# Tuning an antibody against histone acetyltransferase HPA2

Target, bacterial histone acetyltransferase HPA2: MEIKPDDLSDQRVVALLEEHIDDMYRASPPESVHTLDLSALRSSDVSFWVLWQNETPVGCVALQEHENTWAEIKSMRSSNGHRGKGIGKQLLDYVLLVAKQRNYQYLRLETGCEDFFKPAREIYRRYGFVQRSPFADYADDPNSVFMEKAINPSFGEN

Starting antibody, numbered sequentially along each chain: VH: EVQLVESGGGLVQPGGSLRLSCAASGFTFSDYRMTWVRQAPGKGLEWVSYIYKSGSTTYYADSVKGRFTISRDNSKNTLYLQMNSLRAEDTAVYYCARSKGPGPLGAYDVWGQGTLVTVSS VL: DIQMTQSPSSLSASVGDRVTITCQASQDVLEFLNWYQQKPGKAPKLLIYDASILHTGVPSRFSGSGSGTDFTFTISSLQPEDIATYYCQQGGGFPGTFGQGTKVEIK

Here is the predicted structure of the unmutated complex.
Amino acid sequence: MEIKPDDLSDQRVVALLEEHIDDMYRASPPESVHTLDLSALRSSDVSFWVLWQNETPVGCVALQEHENTWAEIKSMRSSNGHRGKGIGKQLLDYVLLVAKQRNYQYLRLETGCEDFFKPAREIYRRYGFVQRSPFADYADDPNSVFMEKAINPSFGEN
Amino acid sequence: EVQLVESGGGLVQPGGSLRLSCAASGFTFSDYRMTWVRQAPGKGLEWVSYIYKSGSTTYYADSVKGRFTISRDNSKNTLYLQMNSLRAEDTAVYYCARSKGPGPLGAYDVWGQGTLVTVSS
Amino acid sequence: DIQMTQSPSSLSASVGDRVTITCQASQDVLEFLNWYQQKPGKAPKLLIYDASILHTGVPSRFSGSGSGTDFTFTISSLQPEDIATYYCQQGGGFPGTFGQGTKVEIK
Repeated sequence: MEIKPDDLSDQRVVALLEEHIDDMYRASPPESVHTLDLSALRSSDVSFWVLWQNETPVGCVALQEHENTWAEIKSMRSSNGHRGKGIGKQLLDYVLLVAKQRNYQYLRLETGCEDFFKPAREIYRRYGFVQRSPFADYADDPNSVFMEKAINPSFGEN
Repeated sequence: EVQLVESGGGLVQPGGSLRLSCAASGFTFSDYRMTWVRQAPGKGLEWVSYIYKSGSTTYYADSVKGRFTISRDNSKNTLYLQMNSLRAEDTAVYYCARSKGPGPLGAYDVWGQGTLVTVSS
Repeated sequence: DIQMTQSPSSLSASVGDRVTITCQASQDVLEFLNWYQQKPGKAPKLLIYDASILHTGVPSRFSGSGSGTDFTFTISSLQPEDIATYYCQQGGGFPGTFGQGTKVEIK
């Protein structure tokens, strides 16, 4: 399996993203769905990658830069039938390498509090993400959990 | 039409100063990271300097550090390069370029036509 | 600083030939390697970004591959309008750096 950057022109990738969007709306109220659309994924602040198994996209992830000092993980997806645990791990490991190379101070994310999102919350906790208050333009939402991980923490700063 | 237009090049004596400008149009200038790249006559491309969208973060090549200052005015859609203590080795065509993506990883997807700086006694 | 070593420095080929240019980084740059074409008297033009993604409007005969430290740029069938100097550029770390360039000529 191989992670590659993607420009969102491949219909197989678009199908994976549409599946992700459908799952989000099944799992959360519409007002709590914060998935980036294709236009937003193409913006100059967003990096997008696909994990390929031969010619099949089996997962994807986006990273949205904020204030050049931190980034938000978006559109993290493993395909349905999530065979061989570790697609989410491979994508998250890669995003951490990118964050370190870009010298970000934090990675942050929003995910759901519903049972559907429990596996994601558990992997983020295992990676050292901790719960926090909403960031950027997010408001408090009983259906959302906000998390962050320090990548390049400053000495003694609060 | 997305466009970058450099100006301010010319002939200058060693030790002199010049200020280059790059006028941007056809896109939201404040959304993009900007870079100066130079090319000496008959030579390859050399990265010179980078500035973040807000102007808060800058980087310089070692060959120009302490002598050149990159800046931007987002209200005027203009990028600047102040060049002080000029040397013969600074003779080049200077291009401004727009970075496509975040961090140092952005490709330069839009280039100006360049402005010639000649440093000669 | 990340040094970029580009090979060859020049080449001559016939119309229709496959042309290959390589670029080696002194440090791992992940996929963050870009390719440019520059014709005499003109500004450089982005062809490929992030090692393998073809920039909008660029002909499909151009391609790129590689990751980490070793990268390859290919013209599958050289055309007369492809006479130019080609540069790789790494975006993996500051300061940004370019390869020395490869001059491509028609026999």

All structures here are computer models, and the effects on binding are predicted from them, not measured.

## 1. VL F32Y

Q: VL F32, in CDR-L1, rests on V98 in a target helix. Is binding impaired by F32Y?

A: Yes, predicted binding is impaired, so the starting design remains the current lead. The tyrosine keeps the contact and hydrogen-bonds to target W49, but VH T57 loses its bond to target N68. The hydroxyl may be hard to accommodate here.

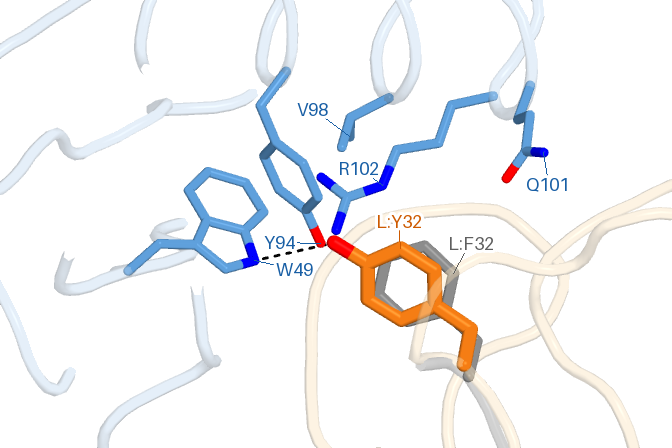
VL F32Y, with the old side chain gray, the new one orange, and target residues including W49 and V98 blue. Dashes in these pictures mark polar contacts in a single prediction; the description keeps to bonds found in a majority of the models.

## 2. VL D50E

Q: VL D50, in CDR-L2, lies against P5 in a target strand. Does the D50E mutant at least equal the current lead?

A: Yes, it roughly matches it in predicted binding, but is not kept. Glutamate still touches target P5, though the bond from VH T57 to target N68 disappears. Either acid seems acceptable.

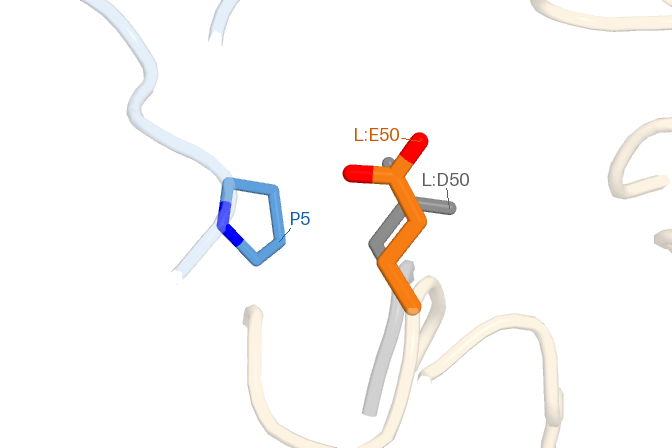
VL D50E beside target P5.

## 3. VL I53L

Q: VL I53, in CDR-L2, spans target P5, D6 and D7. Does I53L compromise binding?

A: No, it is a predicted improvement and becomes the current lead. Leucine touches only target P5. Its branch lies farther from the backbone, which may give a better fit against the proline ring.

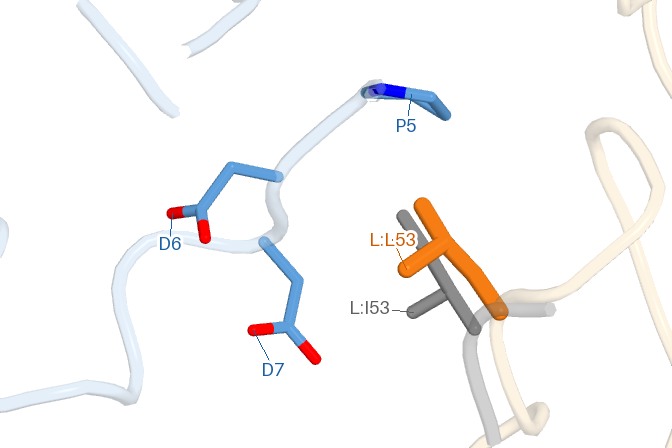
VL I53L with target P5, D6 and D7.

## 4. VL F32Y

Q: With VL I53L in place, VL F32 still meets target V98. How would F32Y affect engagement now?

A: It greatly weakens modelled engagement. The tyrosine hydrogen-bonds to target R102 instead of resting on V98, and VL L30 loses target L97. In both backgrounds, the hydroxyl finds a polar partner, apparently at the expense of the wider fit.

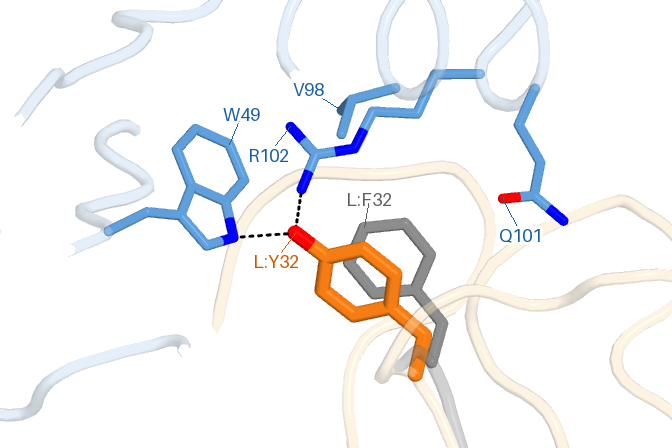
VL F32Y with target W49, V98, Q101 and R102.

## 5. VL L53Y

Q: VL L53 sits against target P5. Is binding impaired by L53Y?

A: Yes, binding is predicted to suffer. Tyrosine stays on target P5 and hydrogen-bonds to its backbone, but VH Y32 leaves target S44 and VH Y52 loses its bond to the target N68 backbone. The larger ring may shift the whole antibody.

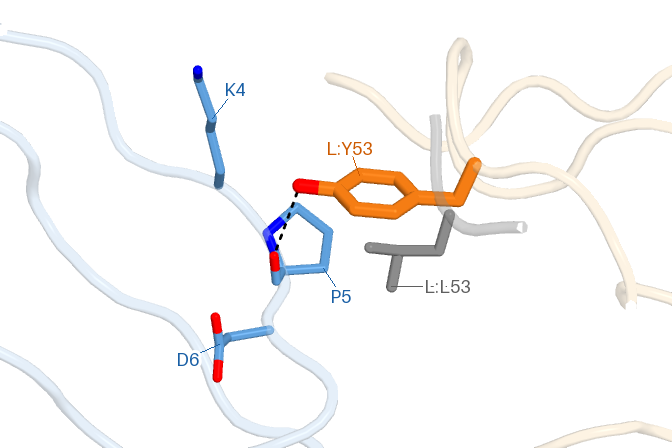
VL L53Y near target K4, P5 and D6.

## 6. VH P102A

Q: VH P102, in CDR-H3, nestles against target D45, V46 and E65. If the current lead sets the bar, does P102A clear it?

A: No, its predicted binding falls far short. Alanine retains target D45 and V46 and makes backbone hydrogen bonds with target S44 and R102. However, it loses target E65, and the salt bridge from VH R33 to target D45 breaks. Proline's rigid ring probably holds the loop in shape.

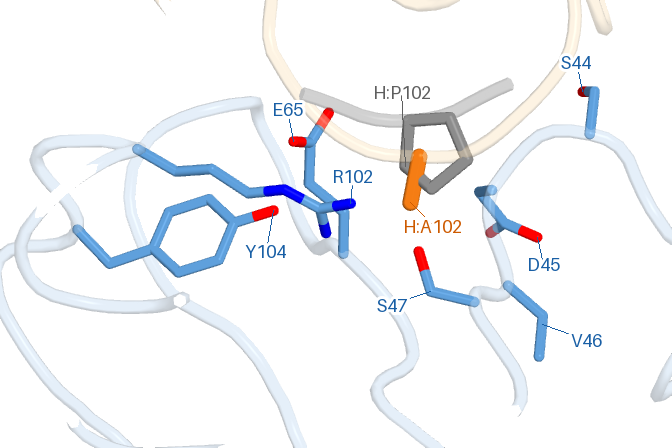
VH P102A among target S44, D45, V46, E65 and R102.

## 7. VH G103Y

Q: The backbone of VH G103, in CDR-H3, hydrogen-bonds to target E65. Does G103Y compromise binding?

A: Yes, severely, according to the prediction. Tyrosine leans on target R102, and the backbone bond is gone. The loop may depend on glycine's small size or its unusual range of backbone angles.

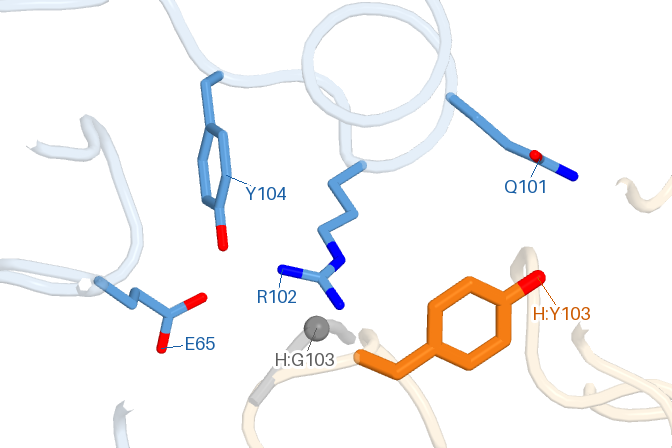
VH G103Y with target E65 and R102.

## 8. VL L30Q

Q: VL L30, in CDR-L1, covers L97, V98 and Q101 on the target helix. How would L30Q alter engagement?

A: It sharply weakens computed engagement. Glutamine only grazes target L97 and Q101, and VH G103 loses its bond to target E65. A polar amide is probably a poor substitute for leucine on this largely hydrophobic patch.

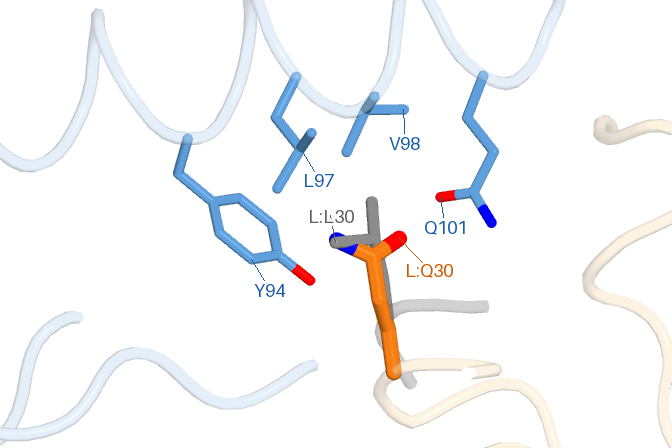
VL L30Q facing target Y94, L97, V98 and Q101.

## 9. VH P102Q

Q: VH P102 contacts target D45, V46 and E65. Is binding impaired by P102Q?

A: Yes, predicted binding is badly impaired. The mutant cannot be placed reliably on the target, so contacts offer no explanation. Losing proline's constraint on the loop is again a plausible cause.

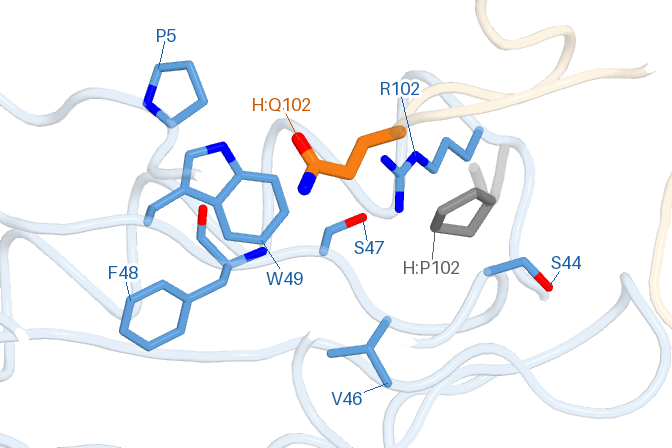
VH P102Q laid onto the current lead's pose, near target S44, V46, S47 and W49.

## 10. VL D50K

Q: VL D50 places a negative charge against target P5. Does the D50K mutant measure up to the current lead?

A: No, it is predicted to fall short. Lysine still reaches target P5, while VH Y50 gains a hydrogen bond to target N68 and VL E31 settles against target W49. These contacts do not explain the decline, though the position may prefer an acid.

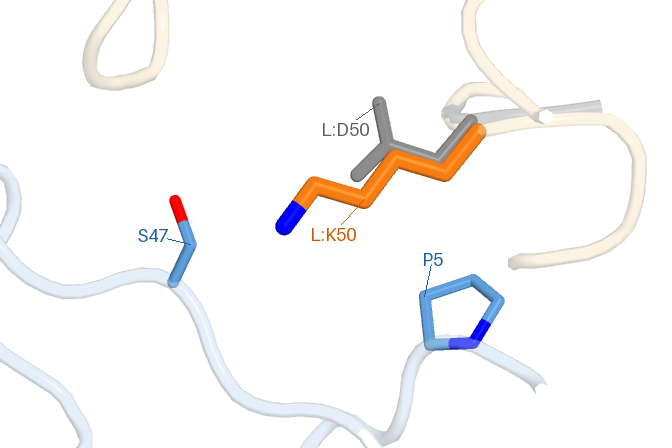
VL D50K with target P5 and S47.

## 11. VL D50F

Q: VL D50 meets target P5 with a short, polar side chain. Does D50F compromise binding?

A: Yes, expected binding is much poorer. The modelled placement is too uncertain to read contacts from. A bulky, uncharged ring may be ill suited to a site where the two acids fare best.

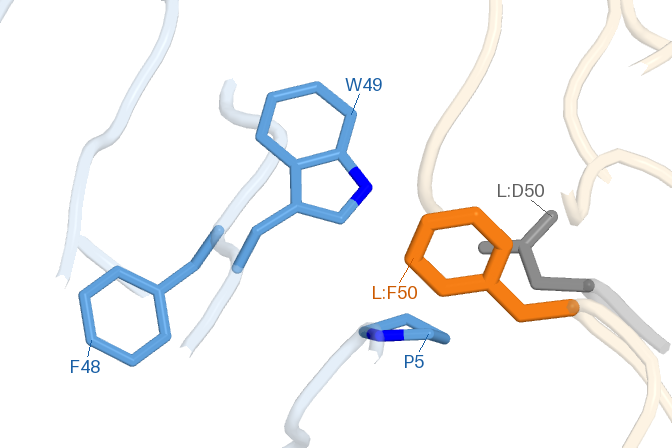
VL D50F with target P5, F48 and W49.

## 12. VL L53F

Q: VL L53 touches target P5 alone. What would L53F do to engagement?

A: It weakens predicted engagement. Phenylalanine spreads over target P5, D6 and D7, and some contacts form elsewhere, but VH D31, Y32 and R33 all lose contacts with target S44. As with tyrosine, a ring here seems to unsettle the VH side of the interface.

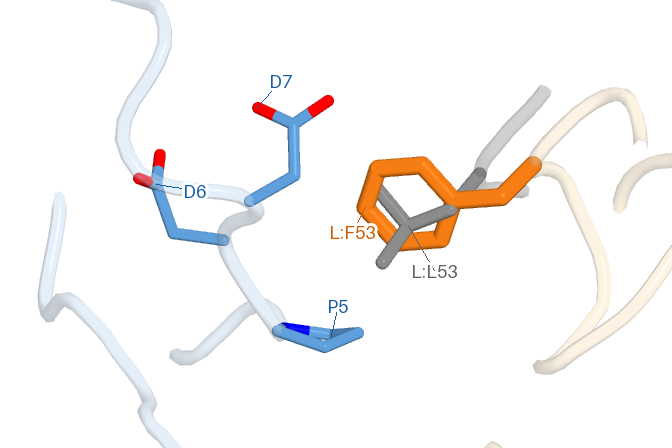
VL L53F alongside target P5, D6 and D7.

## 13. VH P102G

Q: The ring of VH P102 lies against target D45, V46 and E65. Is the P102G mutant at least as good as the current lead?

A: No, it falls far short in computed binding and yields no trustworthy placement. Glycine, alanine and glutamine differ in size and polarity, yet all fare badly, suggesting that proline's ring is what matters.

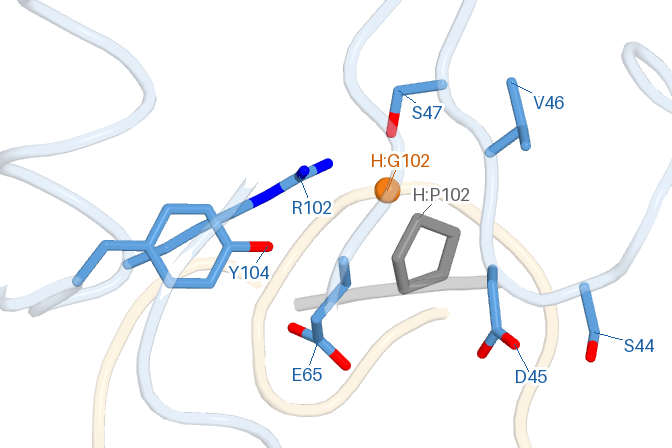
VH P102G laid onto the current lead's pose, near target D45, V46 and E65.

## 14. VL E31Y

Q: VL E31, in CDR-L1, touches target P5 and Y94 and hydrogen-bonds to target W49 and Y94. Does E31Y compromise binding?

A: No, predicted binding improves, and this mutant becomes the current lead. Tyrosine trades those hydrogen bonds for one to the target I3 backbone and lies across target I3, K4, P5 and Y94. VH Y50 also gains a bond to target N68. Broader coverage of the strand probably outweighs the lost bonds.

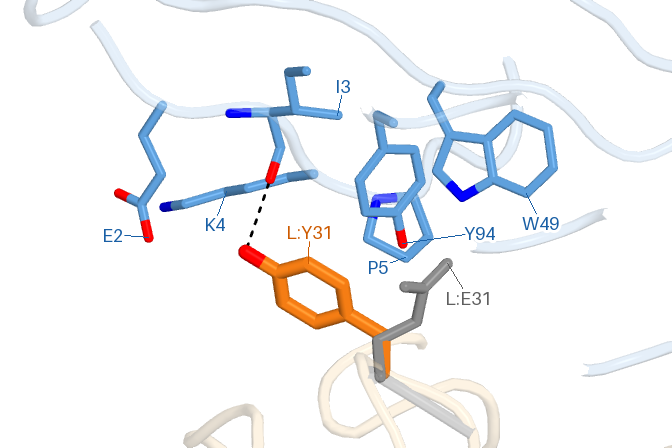
VL E31Y among target I3, K4, P5, W49 and Y94.

## 15. VL S52L

Q: VL S52, in CDR-L2, has no consistent contact with the target. How would S52L affect engagement?

A: It strengthens modelled engagement, and the change is kept. Leucine reaches target K4 and P5. VH T57 replaces VH Y50 in bonding to target N68, and VL D28 loses its backbone bond to target Q101. The gain likely comes from new nonpolar contact at a previously idle position.

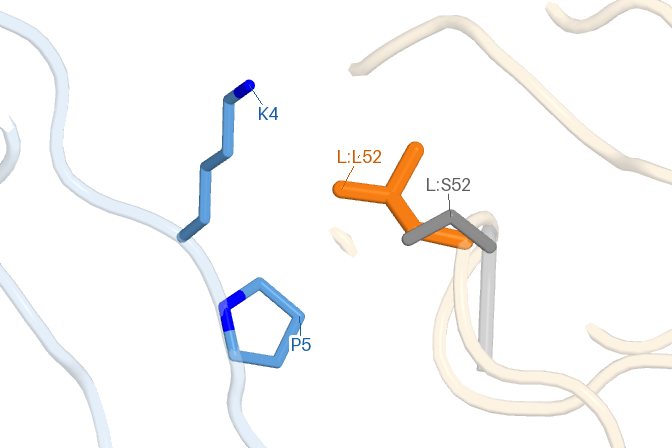
VL S52L beside target K4 and P5.

## What this target wants from a binder

The best design carries VL E31Y/S52L/I53L. Its interface is confidently modelled, and it is predicted to bind far better than the starting antibody.

Final sequence: VH: EVQLVESGGGLVQPGGSLRLSCAASGFTFSDYRMTWVRQAPGKGLEWVSYIYKSGSTTYYADSVKGRFTISRDNSKNTLYLQMNSLRAEDTAVYYCARSKGPGPLGAYDVWGQGTLVTVSS VL: DIQMTQSPSSLSASVGDRVTITCQASQDVLYFLNWYQQKPGKAPKLLIYDALLLHTGVPSRFSGSGSGTDFTFTISSLQPEDIATYYCQQGGGFPGTFGQGTKVEIK

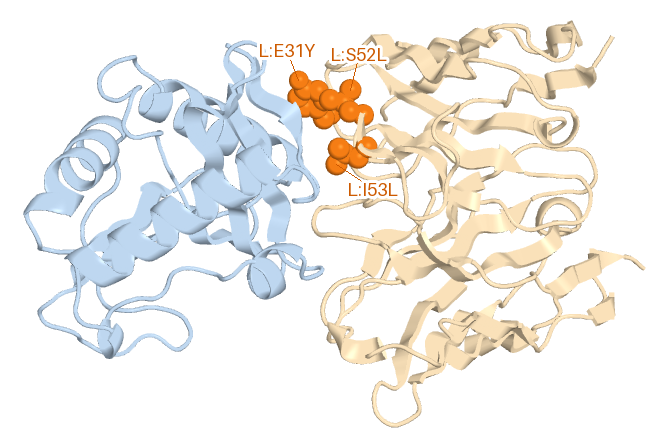
The whole final complex, with the target pale blue, the antibody pale orange and the VL E31Y/S52L/I53L side chains as orange spheres.

Along the target strand from I3 to P5, the predictions favor tyrosine at VL 31, leucines at VL 52 and 53, and an acid at VL 50. Against the target helix around L97 and V98, they favor the hydrophobic VL L30 and F32.

In CDR-H3 they favor rigid VH P102, seated on target D45, V46 and E65, followed by small VH G103. VH R33 and K53 supply positive charge to target D45, with R33 also pairing with target E65, while VH Y52 and T57 hydrogen-bond to target N68. No mutant tests those four positions.

The predictions argue against replacing VH P102, adding bulk at VH 103, adding polarity at VL 30 or 32, placing aromatic rings at VL 53, and using lysine or phenylalanine at VL 50. An extra hydrogen bond alone is a poor guide, since several mutants gain one while predicted binding declines.